# Designing a minibinder for a mitochondrial translocase subunit

The target is a mitochondrial import inner membrane translocase subunit from Hypocreales.

Target sequence: MDMLTASEQRTLEQRMQKRQVKEFMGAFGGLVEHCFNSCVDDFTSKALSSRENGCINRCVLKWMATQQRVSERFQEHNAQITQQMQK

Starting binder: SSSKSRRLKFRIALLILEVMLKRLSDSDSESSSGASKKAKLPFSKEELKRIAEEQLKAFEESGGDDDEVAKRIFKRLVEALL

Computed backbone of the complex, before any changes:
């Protein structure tokens, strides 16, 4: 049951969306940095080569898959890794 | 920070946006898809557009004086995906 007015619910949704946008903006910048460090070898050119372009494409796809997998493994590993690897 | 690294990172940002928006566009296909479950990217189309606009704005403010080609490509990508 909603105990909030429509106006109050709209305000809460805007605040949550604003926070989520900030988090996504930070994640996007981190992705750019990560793929740059992994794929770019030649700083003398202003353009990406075909090889670098393909590397970045694969880097992006891997990052998205990794984010899903990290979330799943984090739930599994909290109980197990703390017992096993905590020394 | 190095201006060459910043230009390359800006171009990488453009490439990443293009890849993500292309996947949304291909998944969306010709017909509107309420029923067809498209790949759920971490960003919606509106969020990606907003990220693109803010990245361009930040680049212009930090010094984008001789990277006009990248800015032009960026604006075309945003317009094409609207």

All structures and binding effects here are computed, not measured, and may be mistaken.

## Round 1

Q: Are the binder replacements Arg7 to Thr and Ile51 to Ser likely to reinforce the interaction over the baseline, our best design so far?

A: No, they likely undermine it. Arg7 sits near the target's like-charged Lys46, while Ile51, in the second helix, rests on target Met25 and Phe28. The variant has no reliable pose, so neither replacement can be singled out.

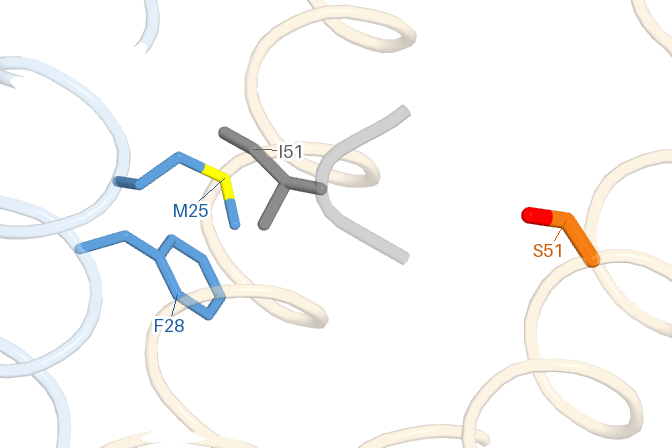
Ile51 to Ser, overlaid on the earlier pose beside target Met25 and Phe28, with the old side chain gray, the new orange and target residues blue. Each close-up shows one of several predicted models, with close polar atoms joined by dashes; a bond that most other predictions lack is treated as absent in the text.

## Round 2

Q: Is the variant with Ile16 to Tyr and Gln55 to Val an improvement over the baseline?

A: No, it is predicted to be a large step backward, with uncertain placement. Ile16, in the first helix, nestles among target Phe28, Leu31, Val32 and Val60, and Gln55 also touches Phe28. Tyrosine may be too bulky and polar for that hydrophobic patch.

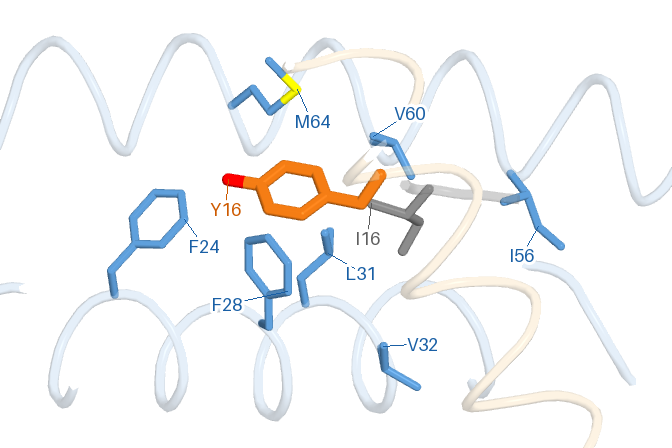
Ile16 to Tyr near target Phe28, Leu31, Val32 and Val60.

## Round 3

Q: How do Ser5 to Val, Leu8 to Thr and Leu17 to Lys alter the interaction?

A: The modelled interaction is greatly diminished, with no dependable pose. In the baseline, Ser5 grazes target Phe36, Leu8 meets target Phe36, Phe43 and Lys46, and Leu17 covers target Phe28. Shortening position 8 or placing a charge beside Phe28 could be costly.

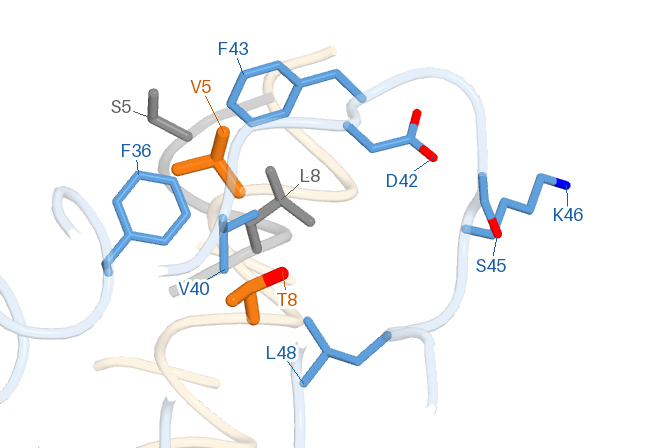
Leu8 to Thr and Ser5 to Val near target Phe36, Phe43 and Lys46.

## Round 4

Q: Are Lys9 to Trp, Arg23 to Tyr and Ile51 to Met together a gain or a loss?

A: Seemingly a large loss in predicted binding. Lys9 lies against target Phe36 and forms a salt bridge with Glu33, Arg23 reaches target Leu61 and Met64, and Ile51 meets target Met25 and Phe28. The new side chains may fit poorly, but no trustworthy pose shows which.

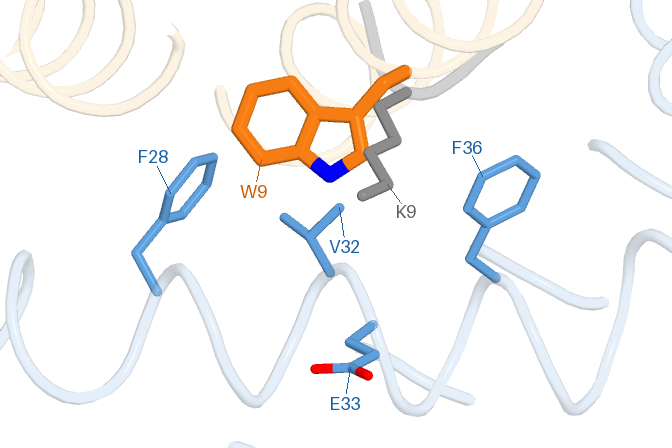
Lys9 to Trp near target Val32, Glu33 and Phe36.

## Round 5

Q: Are Glu47 to Gln, Glu54 to Ser and Leu82 to Gln expected to increase affinity?

A: No; a decrease is expected. Binder Glu47 and Glu54 lean on target Phe24 and Met25 respectively, while Leu82 makes no lasting contact. The variant cannot be placed reliably, and the old contacts offer no clear cause.

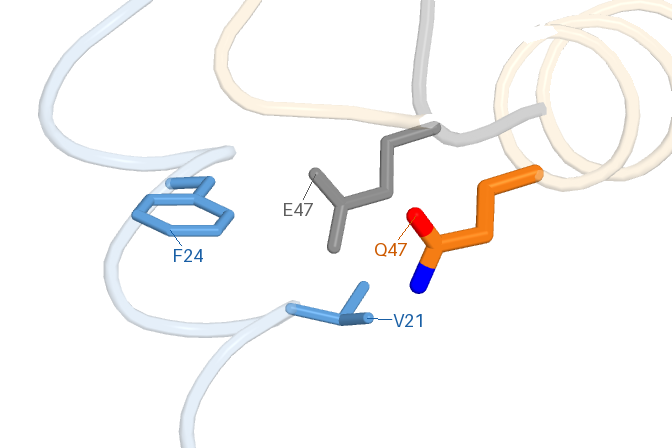
Glu47 to Gln, overlaid on the earlier pose beside target Val21 and Phe24.

## Round 6

Q: Is the interaction likely to be reinforced by Lys9 to Arg, Ala13 to Arg and Glu54 to Ala?

A: No, it is likely undermined, and the pose is unresolved. Arginine could preserve position 9's pairing with target Glu33, but at position 13 it may crowd target Phe28, where a small alanine fits. Trimming Glu54 could also reduce contact with target Met25.

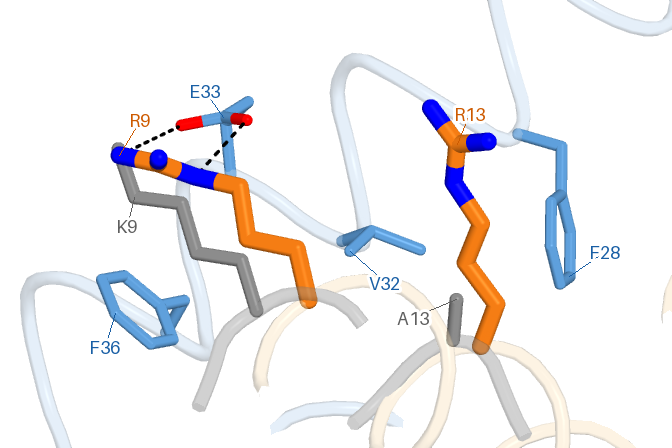
Lys9 to Arg and Ala13 to Arg near target Phe28, Val32, Glu33 and Phe36.

## Round 7

Q: Does the variant with Lys4 to Asn and Leu8 to Lys improve on the baseline?

A: Yes, it is a predicted improvement and becomes the baseline. Lys4 only brushes target Phe43, whereas Asn4 hydrogen-bonds to its backbone and touches target Ser45 and Lys46. Lys8 gives up leucine's contacts with target Phe36 and Phe43, but reaches the target's Leu48, bonds to its Asp42 backbone and forms a salt bridge with its Glu52. Both polar groups appear suited to this loop's exposed backbone.

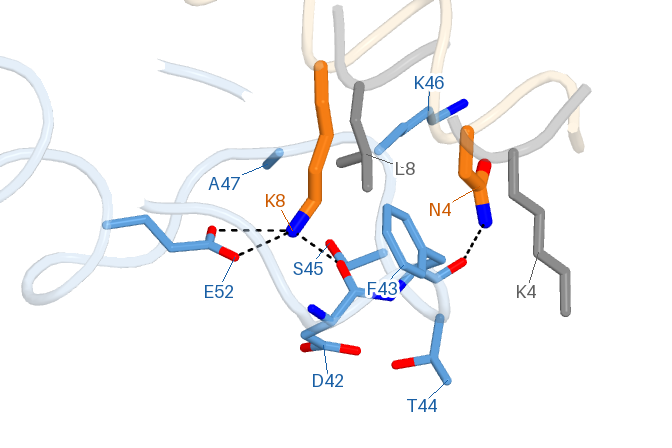
Leu8 to Lys and Lys4 to Asn near target Asp42, Phe43, Lys46 and Glu52.

## Round 8

Q: How do Lys40 to Pro, Glu47 to Ala and Ile51 to Ser alter the interaction?

A: The modelled interaction is enhanced, and all three carry forward. Pro40, like the lysine, only skims target Gln68. Ala47 keeps target Phe24 and adds Val21, while Ser51 keeps target Phe24 and Phe28 but loses Met25. Binder Met20 now reaches both rings, so smaller side chains may let the helices settle differently. Ser51 also appeared in round 1, so its context seems to matter.

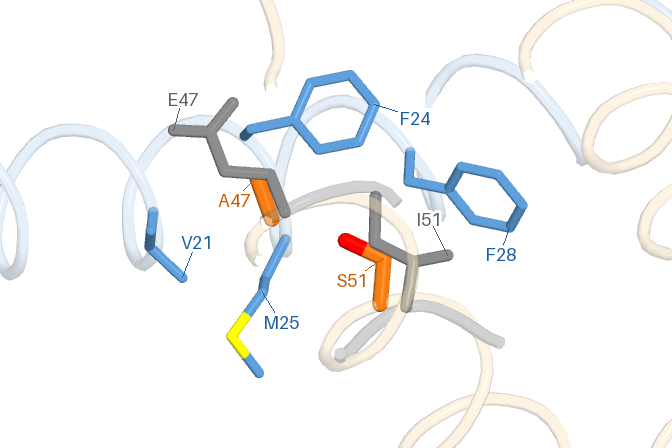
Ile51 to Ser and Glu47 to Ala near target Val21, Phe24, Met25 and Phe28.

## Round 9

Q: Would you call Arg7 to Thr, Lys9 to Phe and Ile16 to Leu a gain or a loss?

A: Seemingly a heavy loss in predicted binding, with no credible pose. The replacements remove arginine beside target Lys46, end the salt bridge to target Glu33 and reshape the side chain between target Val32 and Val60. With round 2, this hints that position 16 needs isoleucine's shape, though neither round isolates it.

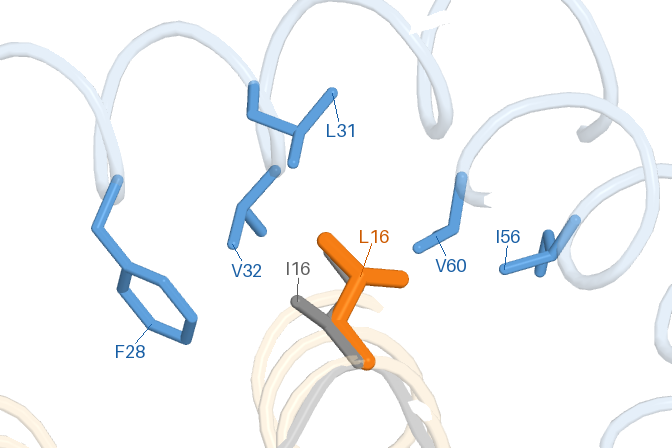
Ile16 to Leu near target Phe28, Leu31, Val32, Ile56 and Val60.

## Round 10

Q: Should Lys9 to Phe, Ile12 to Thr and Pro42 to Phe raise affinity?

A: Yes, an increase is expected, giving a new baseline. In the binder's loop, Pro42 touches target Trp63 and Gln67; Phe42 adds Phe24, Met64 and Gln68, bonding to the last through its own backbone. Phe9 loses the salt bridge but spans target Val32, Glu33 and Phe36. Thr12 retains target Phe36 and Ile56 while releasing Val32 and Leu48. Broader aromatic packing plausibly outweighs the losses.

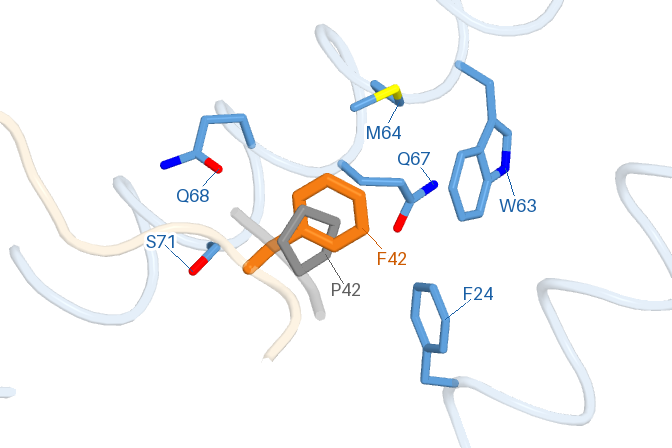
Pro42 to Phe near target Phe24, Trp63, Met64, Gln67 and Gln68.

## Round 11

Q: Are Leu17 to Arg, Phe42 to His and Gln55 to Ala likely to reinforce the interaction?

A: No, they likely undermine it severely, leaving the pose in doubt. Histidine is smaller and more polar than the ring beside target Trp63 and Met64. Leu17 and Gln55 both contact target Phe28, and as in round 3, a charge at 17 may suit that surface poorly.

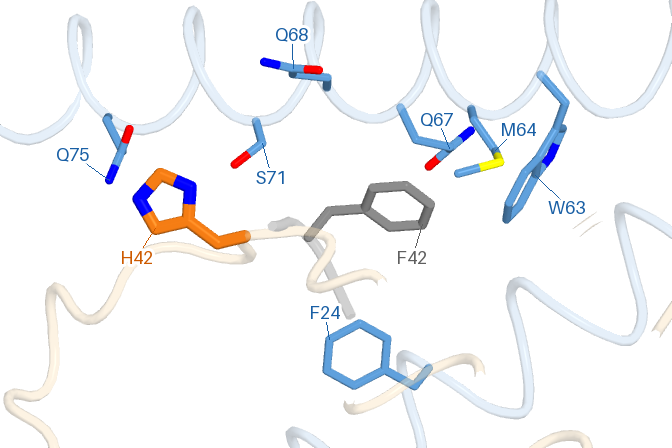
Phe42 to His near target Phe24, Trp63 and Met64.

## Round 12

Q: Is the variant with Ser5 to Tyr and Arg7 to Asp an improvement?

A: No, it is predicted to be on par, so the baseline stays. Tyr5 adds target Phe36 to serine's contact with target Phe43, and Asp7 forms a salt bridge with target Lys46. Binder Ser1 loses its backbone bond to target Phe43, perhaps offsetting those gains.

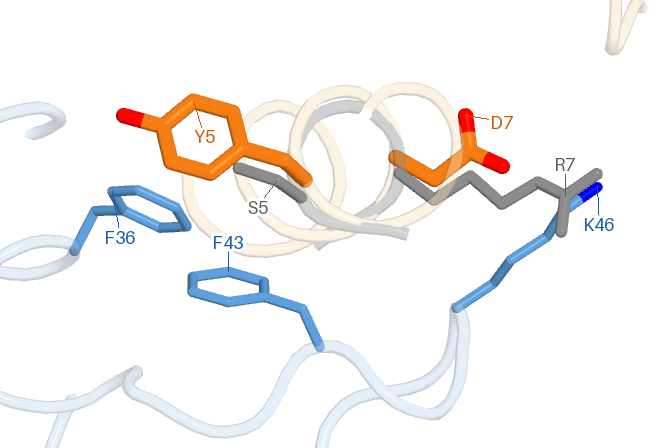
Ser5 to Tyr and Arg7 to Asp near target Phe36, Phe43 and Lys46.

## Round 13

Q: How do Lys8 to Met and Pro40 to Glu alter the interaction?

A: They leave the modelled interaction about the same and are not kept. Met8 still fits against target Val40 and Leu48, but loses the bonds to target Asp42 and Glu52. Glu40 loses proline's backbone bond to target Gln68. Hydrophobic packing by a long side chain may compensate at position 8.

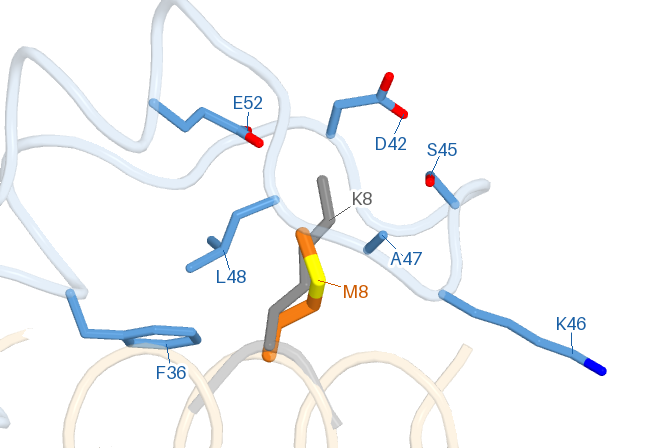
Lys8 to Met near target Asp42, Leu48 and Glu52.

## Round 14

Q: Are Arg7 to Thr and Leu24 to Ile a gain or a loss, in your view?

A: Seemingly a gain in predicted binding, and both are kept. Thr7 touches target Lys46 as arginine does, without the like charge, and binder Ser3 gains a hydrogen bond to that lysine. Binder position 24 makes no persistent contact either way. Reduced repulsion may help, although Thr7 also appeared in the setbacks of rounds 1 and 9.

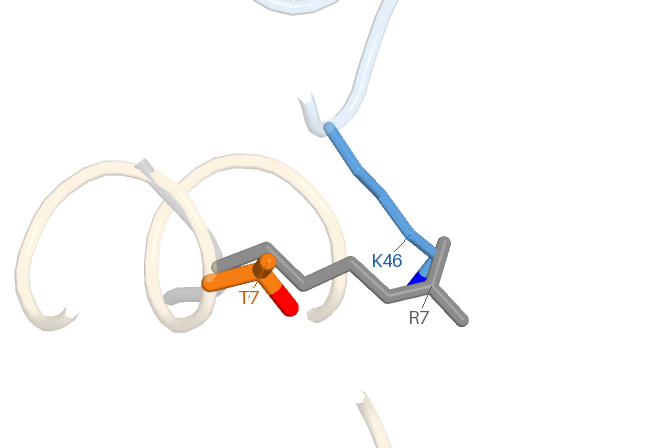
Arg7 to Thr beside target Lys46.

## Round 15

Q: Are Arg11 to Lys and Phe42 to Pro expected to increase affinity?

A: No; a decrease is expected. Lys11 keeps target Leu48 and trades target Ala47 for a hydrogen bond to the target's Lys46 backbone. Pro42 retains only target Trp63 and Gln67, giving up Phe24, Met64 and Gln68. Losing the ring is a plausible cause, though it is not tested alone.

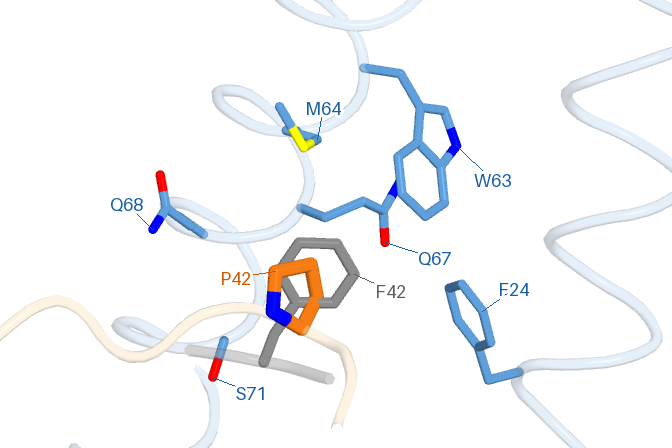
Phe42 to Pro near target Phe24, Trp63, Met64, Gln67 and Gln68.

## Round 16

Q: Is the interaction likely to be reinforced by Lys8 to Arg and Arg11 to Val?

A: No, it is likely undermined badly. Arg8 preserves lysine's contacts and adds a bond to the target's Ser45 backbone, while Val11 keeps target Leu48 but loses Ala47. Binder Ser1, Ser3 and Asn4 each lose a contact with the same target loop, suggesting that the helix tip sits less snugly.

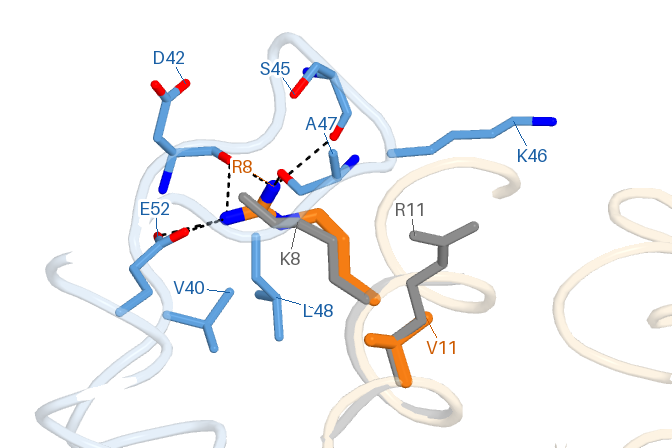
Lys8 to Arg and Arg11 to Val near target Asp42, Ser45, Ala47, Leu48 and Glu52.

## What the predictions favor

The best design comes from round 14 and combines the replacements of rounds 7, 8, 10 and 14. It is predicted to bind far better than the start, with a confidently modelled interface.

Final binder: SSSNSRTKFFRTALLILEVMLKRISDSDSESSSGASKKAPLFFSKEALKRSAEEQLKAFEESGGDDDEVAKRIFKRLVEALL

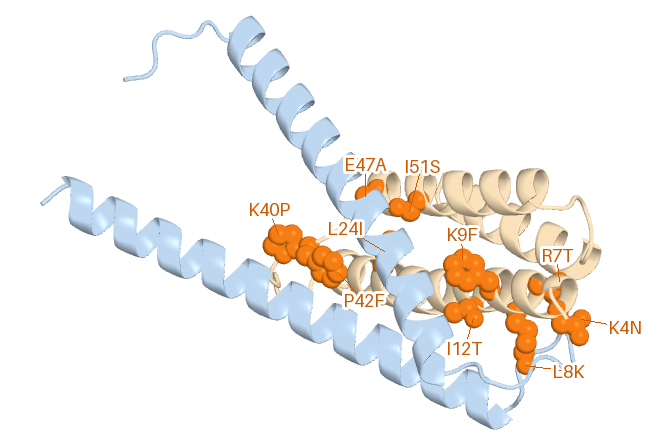
The whole final complex, with the target pale blue, the binder pale orange and side chains differing from the start as orange spheres.

Since replacements always come in groups, individual preferences are inferences. Against the target's hydrophobic helices, the predictions favor binder Phe9 beside Phe36, Ile16 among Phe28, Val32 and Val60, and Met20 and Phe42 against Phe24, Trp63 and Met64. Small side chains at binder positions 47 and 51 appear to suit target Phe24 and Phe28.

Along the target's loop, they favor hydrogen bonding from binder Asn4, a neutral Thr7, a long lysine or methionine at 8, and Arg11.

They discourage reshaping binder Ile16, adding positive charge at 13 or 17, shortening 11, and giving up the phenyl ring at 42. An extra salt bridge alone does not guarantee better predicted binding.